Scientist: The target is a four helix bundle protein from Cyclobacteriaceae: MKRKRWNEFIAFFSKENHLETSIRYLEASIEYLKIWTMHNFKELKVWQKSVDMAVKIYSVTKSYPNEEKFGLISQMRRAGVSIPSNIAEGCAKTSNKSFVNSLEVSLGESFELETQMIISERIGILDNTTARELESDLSEIQKMIMGLKSSIEAKS

The starting design is an 84-residue minibinder: MTELERMYERMSPEQKEEHDPLYLEGGALLYQALALRAVRRAMGDDASDEDRRAYRRALRRVLAKQRRFFQRLARFLAEVERSQ

Modelled complex:
Amino acid sequence: MKRKRWNEFIAFFSKENHLETSIRYLEASIEYLKIWTMHNFKELKVWQKSVDMAVKIYSVTKSYPNEEKFGLISQMRRAGVSIPSNIAEGCAKTSNKSFVNSLEVSLGESFELETQMIISERIGILDNTTARELESDLSEIQKMIMGLKSSIEAKS
Amino acid sequence: MTELERMYERMSPEQKEEHDPLYLEGGALLYQALALRAVRRAMGDDASDEDRRAYRRALRRVLAKQRRFFQRLARFLAEVERSQ
Repeated sequence: MKRKRWNEFIAFFSKENHLETSIRYLEASIEYLKIWTMHNFKELKVWQKSVDMAVKIYSVTKSYPNEEKFGLISQMRRAGVSIPSNIAEGCAKTSNKSFVNSLEVSLGESFELETQMIISERIGILDNTTARELESDLSEIQKMIMGLKSSIEAKS
Repeated sequence: MTELERMYERMSPEQKEEHDPLYLEGGALLYQALALRAVRRAMGDDASDEDRRAYRRALRRVLAKQRRFFQRLARFLAEVERSQ
């Protein structure tokens, strides 16, 4: 009983830490945070899937008509690369709000790519089977981005 | 390959969904801590009392965020380790 009360007093005084103690804690925390962040953004599942999607878009658009070289080919490749690029850029941000903004940009690029895929199918340069596969993959990526965004927003 | 990288590869999809926000939050906290270190190192003997008080306030905010983060991280890593 008295030992628990004494421990509560010690914890209370620790919360009233002197500046020097707080600085030592900050320095120690940097080393633990460095260990945790030695993972790079390449370990993020959503980034990995988004890169795979961008690679698929390059492969698929190789069979597009050459007249689309500066149209749908170029636009879809740019949009596809932008999805993982904005996720990776967000990993360098210093606030949850800035990171959420990067995820919103990535999500916007994914809607642009989806629109371009729909147009490609309707004008007959993207076959139905490939379109369904790309749509399924892109929908999963969009859900993952939205889930990650919501998780960060809930904690801010 | 680090032990954390090995643990990540063996995580379930649900654990990866919990991991990714924690990874990003840790990165943001690292940058905030490094910024405070830089400010402290730039503060000289000439720093005003107002500047010192502002620094202490910012330091307390970051440390409070770090304490909550490390509690969540410790629980998560213990759960992952038990599952592997």

How does it sit?

Colleague: All structures and outcomes here are computed, not measured. The binder leans mainly on its second and third helices. Its L29, L30, A33, L63 and F70 cover a hydrophobic stripe that includes target L26, I30 and L33. Binder Y23 lies against target W36 and F41, and binder R37 forms a salt bridge with target E27. This design is our first template, the best so far, on which each candidate is built.

Scientist: Is predicted binding gained or reduced with A28S?

Colleague: Neither; it's about the same, so the template stays. In helix 2, alanine only grazes target K93 and T94, and serine is similarly loose against that loop.

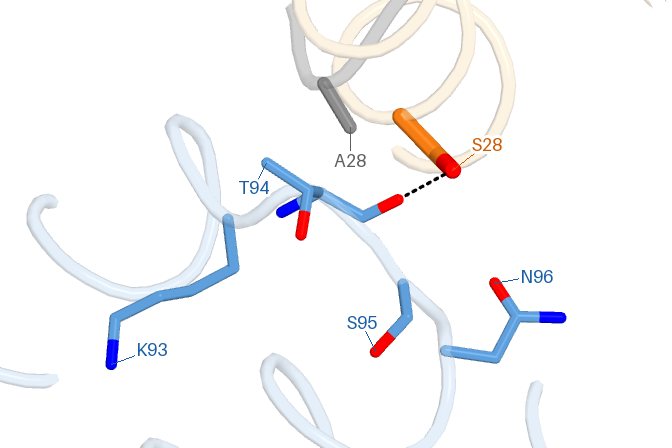
A28S near target K93, T94, S95 and N96, with the old side chain gray, the new one orange and target residues blue. The close-ups each come from a single predicted structure, whose polar contacts are dashed; a bond that most other predictions lack is treated as absent in the text.

Scientist: Suppose I say P21R+Y31M+R60M would impair recognition. True?

Colleague: Not true; predicted recognition improves, and this becomes the template. The binder shifts, and position 31 in helix 2 trades target A92 and T94 for F41, E43, L44, W47 and A88. Flexible methionine plausibly suits that largely hydrophobic patch. Binder R21 gives up proline's contacts with target L148 and S151, and M60 in helix 3 hardly reaches the target. This candidate alone can't assign the credit.

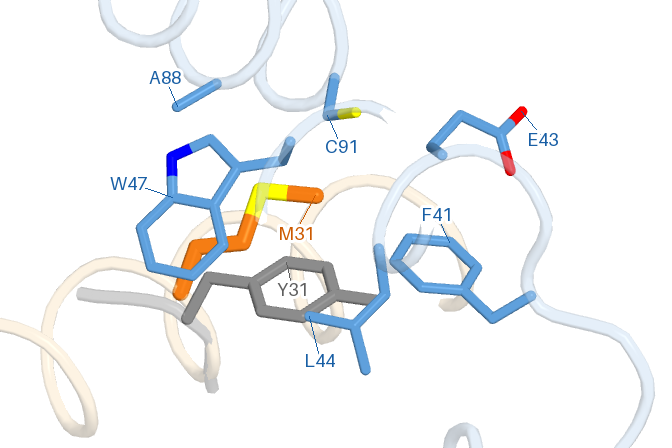
Y31M among target F41, L44, W47 and A88, with the old binder laid onto the new pose.

Scientist: Does L30F+R37K+R56E make a better binder?

Colleague: No, a far worse one in the prediction. In the template, binder L30 nestles against target I30, L33, K34 and L44, binder R37 pairs with target E27, and binder R56 touches target L19. The candidate can't be placed reliably, so contacts can't identify the cause.

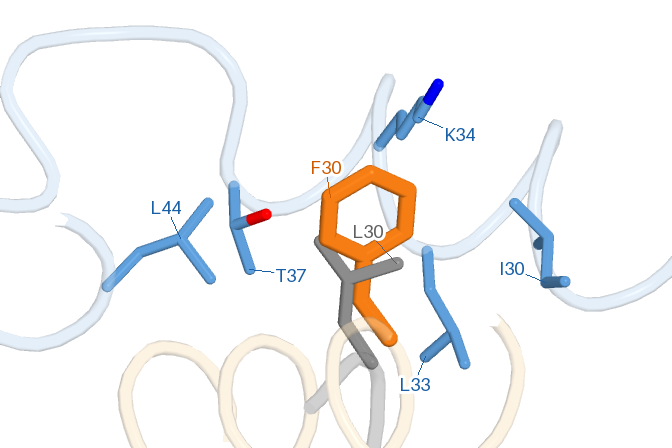
L30F laid onto the earlier pose, beside target I30, L33, K34 and L44.

Scientist: How would you classify M31Y for affinity: enhancing, neutral or detrimental?

Colleague: Detrimental, as modelled. The pose moves, and tyrosine keeps no stable contact where methionine reaches target W47 and its neighbours. This isolated reversal suggests that M31 contributes to the earlier gain.

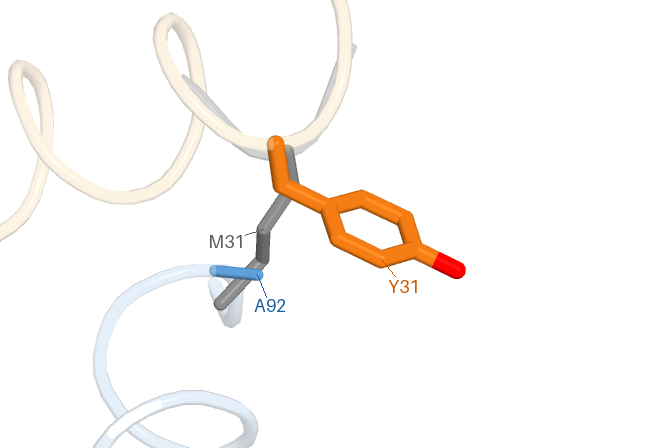
M31Y near target A92, with the old binder laid onto the new pose.

Scientist: Do we gain or lose binding with A35L?

Colleague: We gain predicted binding, and L35 joins the template. Alanine in helix 2 touches only target W47, whereas leucine reaches target V51, P84 and S85, probably filling hydrophobic space. Further along, binder V39, A42 and M43 settle against target Y58.

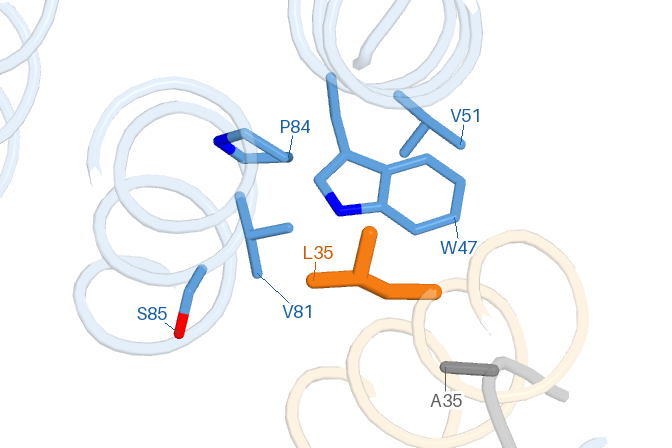
A35L beside target W47, V51, V81, P84 and S85.

Scientist: A78D would impair recognition: true or not?

Colleague: Not true; recognition is predicted to improve, and D78 is carried forward. Alanine, late in helix 3, has no steady partner. Aspartate forms a salt bridge with target R3, and that charge pairing likely explains the gain.

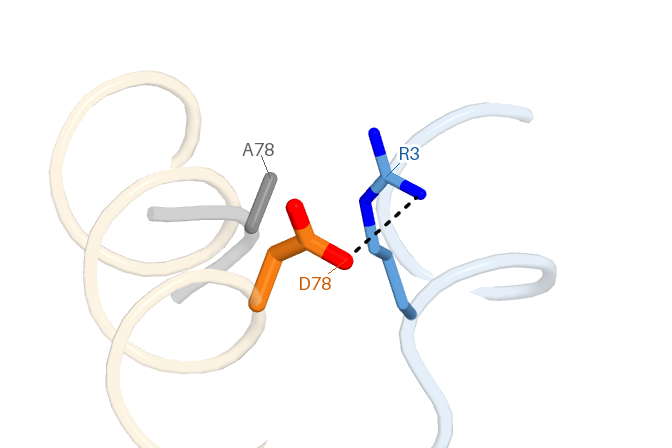
A78D beside target R3.

Scientist: Is the binder better with R37K+A38T+F69Y?

Colleague: No, it's predicted to be much worse. In helix 2, lysine rests on target I30 without arginine's salt bridge to target E27, and threonine presses on target V51. In helix 3, tyrosine hydrogen-bonds to target W36, which phenylalanine packs against. The lost bridge is a suspect, but it isn't isolated.

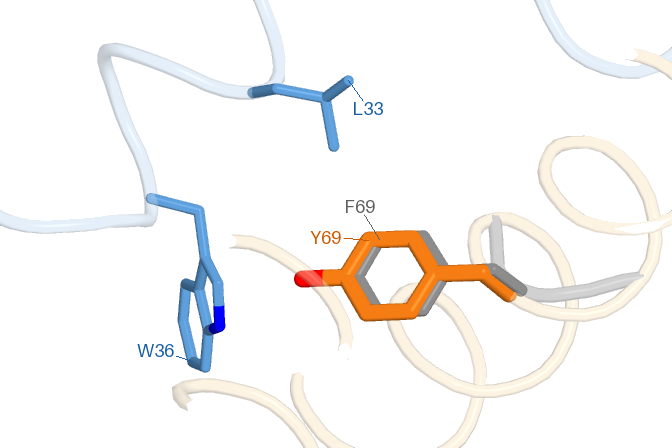
F69Y beside target L33 and W36.

Scientist: Is A33D+R56K+L73M enhancing, neutral or detrimental?

Colleague: Strongly detrimental to computed affinity. The pose changes: binder position 33 loses target L26 and I30, position 56 loses target L19, and position 73 exchanges target W6 and W36 for Y32. Putting a charge against the hydrophobic stripe may be costly, though any of the three could contribute.

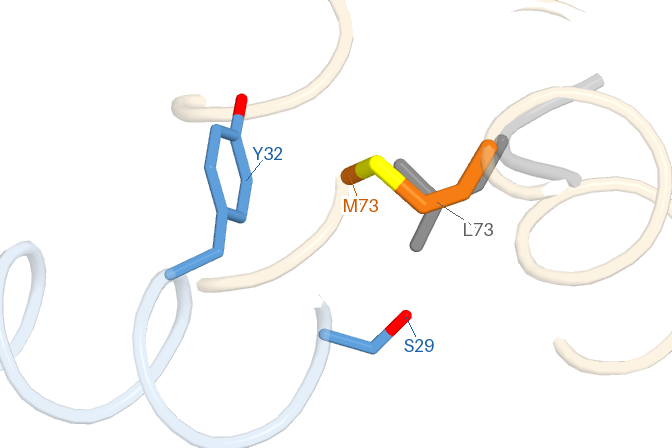
L73M near target S29 and Y32, with the old binder laid onto the new pose.

Scientist: With L35 and D78 present, is binding gained or reduced by M31Y?

Colleague: Greatly reduced, in the prediction. Both side chains touch target W47, A88 and C91, so those contacts don't explain the drop.

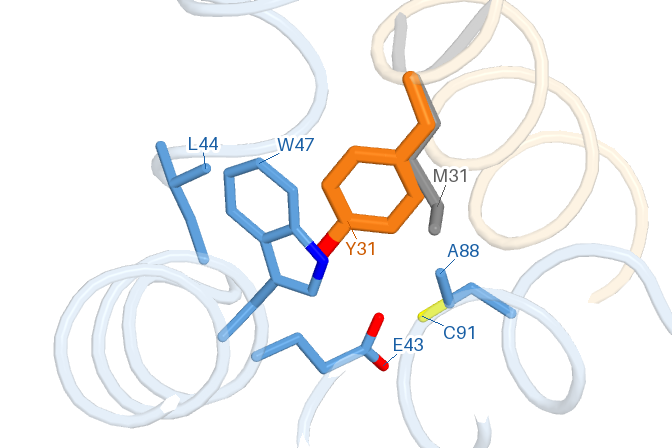
M31Y near target W47, A88 and C91, with the old binder laid onto the new pose.

Scientist: Is it true that A28S would impair recognition on this template?

Colleague: No; predicted recognition stays about steady. Serine keeps alanine's contact with target A92, adds target C91 and hydrogen-bonds to the backbone of target A88. The bond may only repay the cost of taking a hydroxyl out of water. The template keeps alanine.

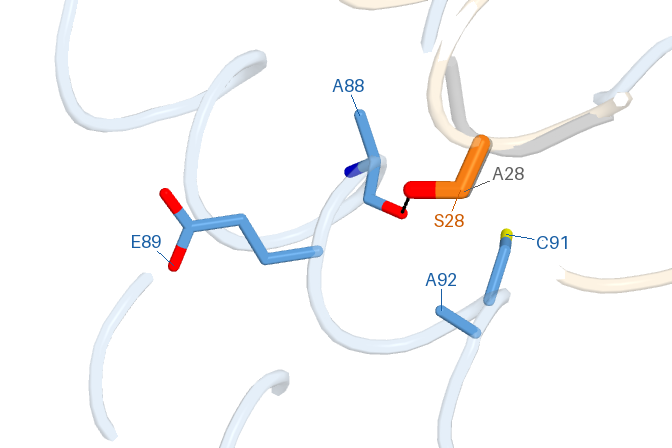
A28S beside target A88, E89, C91 and A92.

Scientist: Does L24K+G27E+A74V improve the binder?

Colleague: Yes, it's predicted to, and all three enter the template. In helix 2, binder E27 lies against target T37 and F41, where glycine offers almost nothing, while position 24 stays marginal. In helix 3, valine packs against target W6, which alanine only brushes. Either added contact could help.

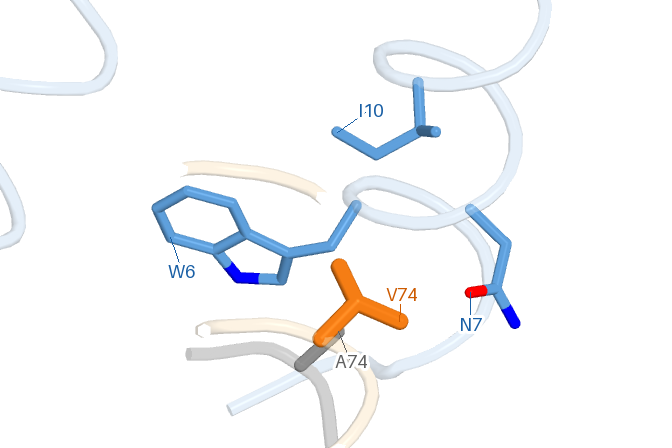
A74V beside target W6, N7 and I10.

Scientist: How do you classify E5D+L29H+L77R?

Colleague: Detrimental to expected affinity. Position 5 in helix 1 has no steady partner either way, and position 77 in helix 3 loses its faint touch on target M1 and W36. Histidine in helix 2 still meets target L33, perhaps less comfortably than nonpolar leucine, but the cause remains uncertain.

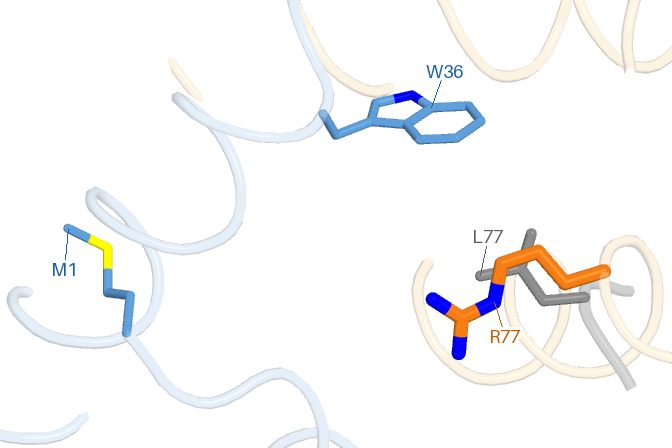
L77R near target M1 and W36.

Scientist: Is binding gained or reduced with L4V?

Colleague: Neither; predicted binding is essentially unchanged, and L4 stays. The shorter valine loses target W36, suggesting that this helix 1 contact matters little.

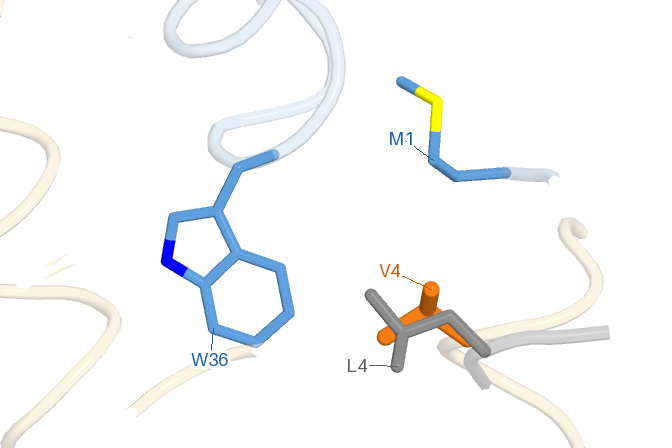
L4V near target M1 and W36.

Scientist: Say L22Y would impair recognition. True?

Colleague: Not true; modelled recognition holds about level, and the template is unchanged. Both helix 2 residues lean on target W36 and hydrogen-bond to it through their own backbone, which may explain the tolerance.

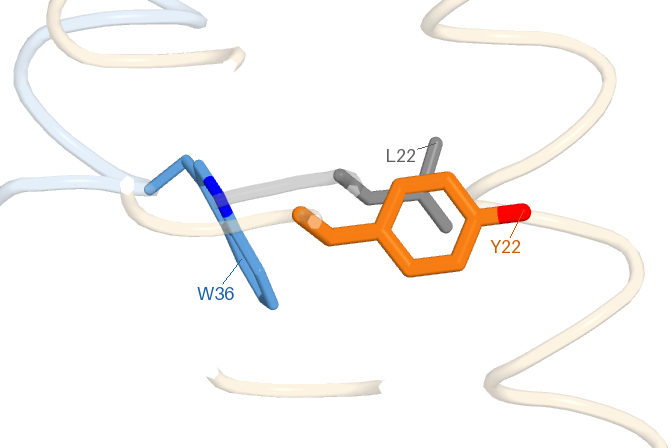
L22Y beside target W36.

Scientist: Does K24L+E27G+L35A make a better binder?

Colleague: No, predicted binding is far weaker. Binder L24 picks up target F99, but glycine gives up the packing on target T37 and F41, and alanine withdraws from target V51, V81, P84 and S85. That fits the earlier benefit of L35, without showing its share of this loss.

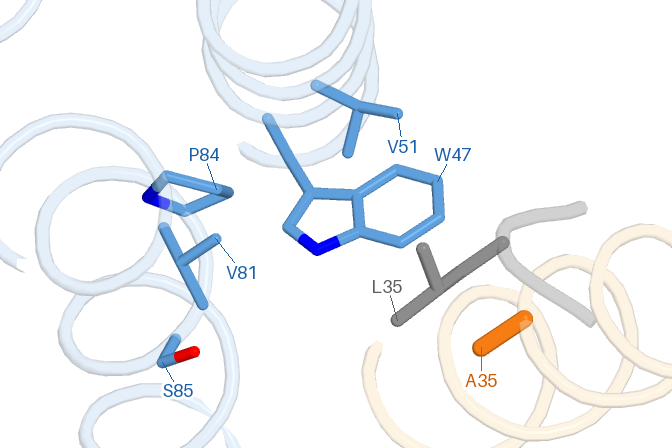
L35A beside target W47, V51, V81, P84 and S85.

Scientist: Enhancing, neutral or detrimental: where does L30V fall?

Colleague: Detrimental, by prediction. Valine in helix 2 retains target L33, K34 and F41 but misses target I30. Leucine's extra reach seems useful for spanning this surface.

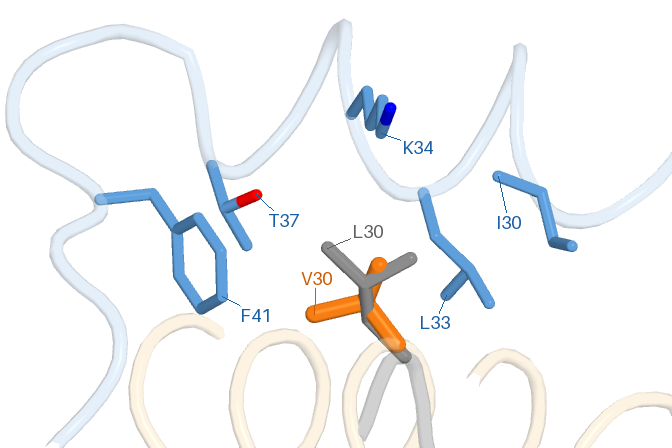
L30V among target I30, L33, K34 and F41.

Scientist: Now that the template has K24, E27 and V74, does M31Y gain or lose binding?

Colleague: It loses predicted binding heavily. Tyrosine keeps methionine's partners, target F41, W47, A88 and C91, and even adds hydrogen bonds to the backbone of target K42 and L44. The contacts don't account for the loss; perhaps the rigid ring fits less well than a flexible chain.

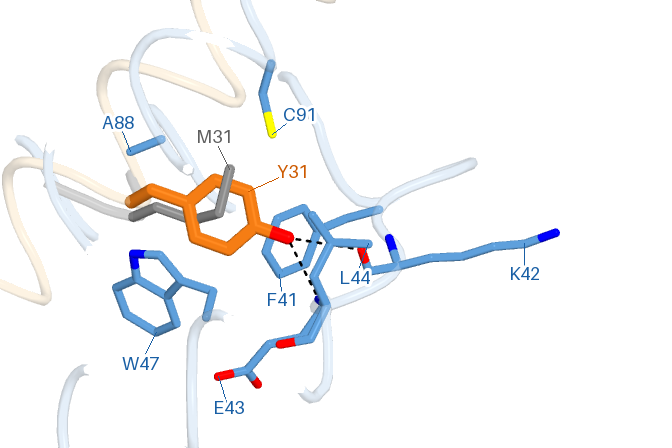
M31Y among target F41, K42, L44, W47, A88 and C91.

Scientist: Would it be true to say A33R impairs recognition?

Colleague: True, in the prediction. Arginine in helix 2 keeps alanine's contacts with target L26 and I30 and adds hydrogen bonds to target S29 and the L26 backbone. However, binder L30, L36 and R40 lose their packing on target I30, L26 and I23, respectively, which suggests crowding.

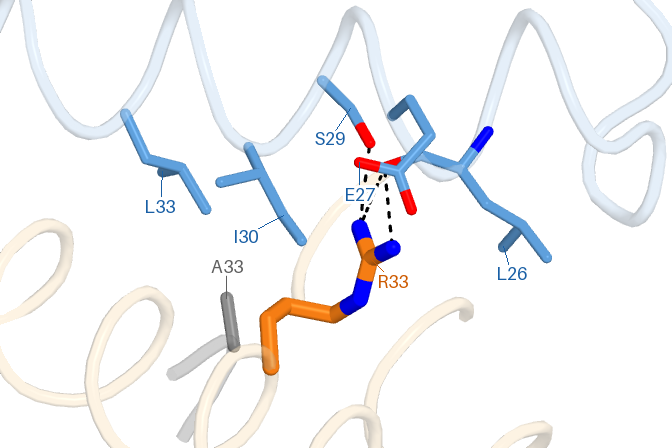
A33R beside target L26, S29 and I30.

Scientist: Is the binder any better with E27D+M43V+F70Y?

Colleague: No, it's computed to be far worse. In helix 2, the shorter aspartate keeps target F41 but loses T37, while valine still touches target Y58. In helix 3, tyrosine retains target W6, F9, I10, Y32 and L33, adding target F13 and a hydrogen bond to the backbone of target S29. Burying its hydroxyl may be costly, but the substitutions can't be separated.

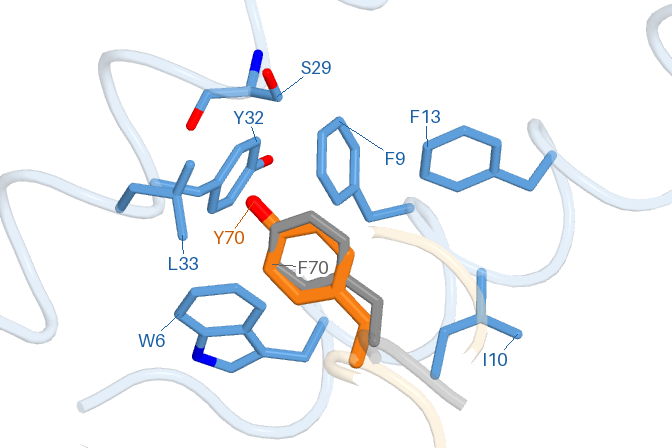
F70Y among target W6, F9, I10, F13, S29, Y32 and L33.

Scientist: Which design is best overall?

Colleague: The template carrying P21R+L24K+G27E+Y31M+A35L+R60M+A74V+A78D. It is predicted to bind far better than the start, with a confidently modelled interface: MTELERMYERMSPEQKEEHDRLYKEGEALLMQALLLRAVRRAMGDDASDEDRRAYRRALMRVLAKQRRFFQRLVRFLDEVERSQ

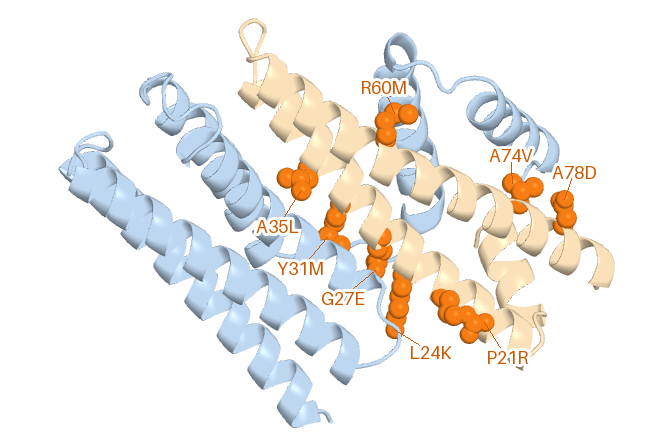
The final complex, with the target pale blue, the binder pale orange and side chains that differ from the start as orange spheres.

Scientist: So what does this target want from a binder?

Colleague: The predictions favor well-fitted nonpolar side chains along helix 2. Single substitutions give the clearest evidence: leucine at 30 to reach target I30, methionine at 31 against target W47 and A88, small alanine at 33 over target L26, and leucine at 35 against target V51 and P84. In helix 3, they favor aspartate at 78, facing target R3.

Support is less direct for binder F70, L73 and V74 around target W6, binder E27 against target T37 and F41, and binder R37 paired with target E27, since those change only in groups. Binder positions 4, 22 and 28 tolerate the substitutions tried.

The predictions argue against shortening binder L30 or L35, placing tyrosine at 31, or putting a bulky, charged residue at 33. On these hydrophobic surfaces, they favor a close fit over extra hydrogen bonds.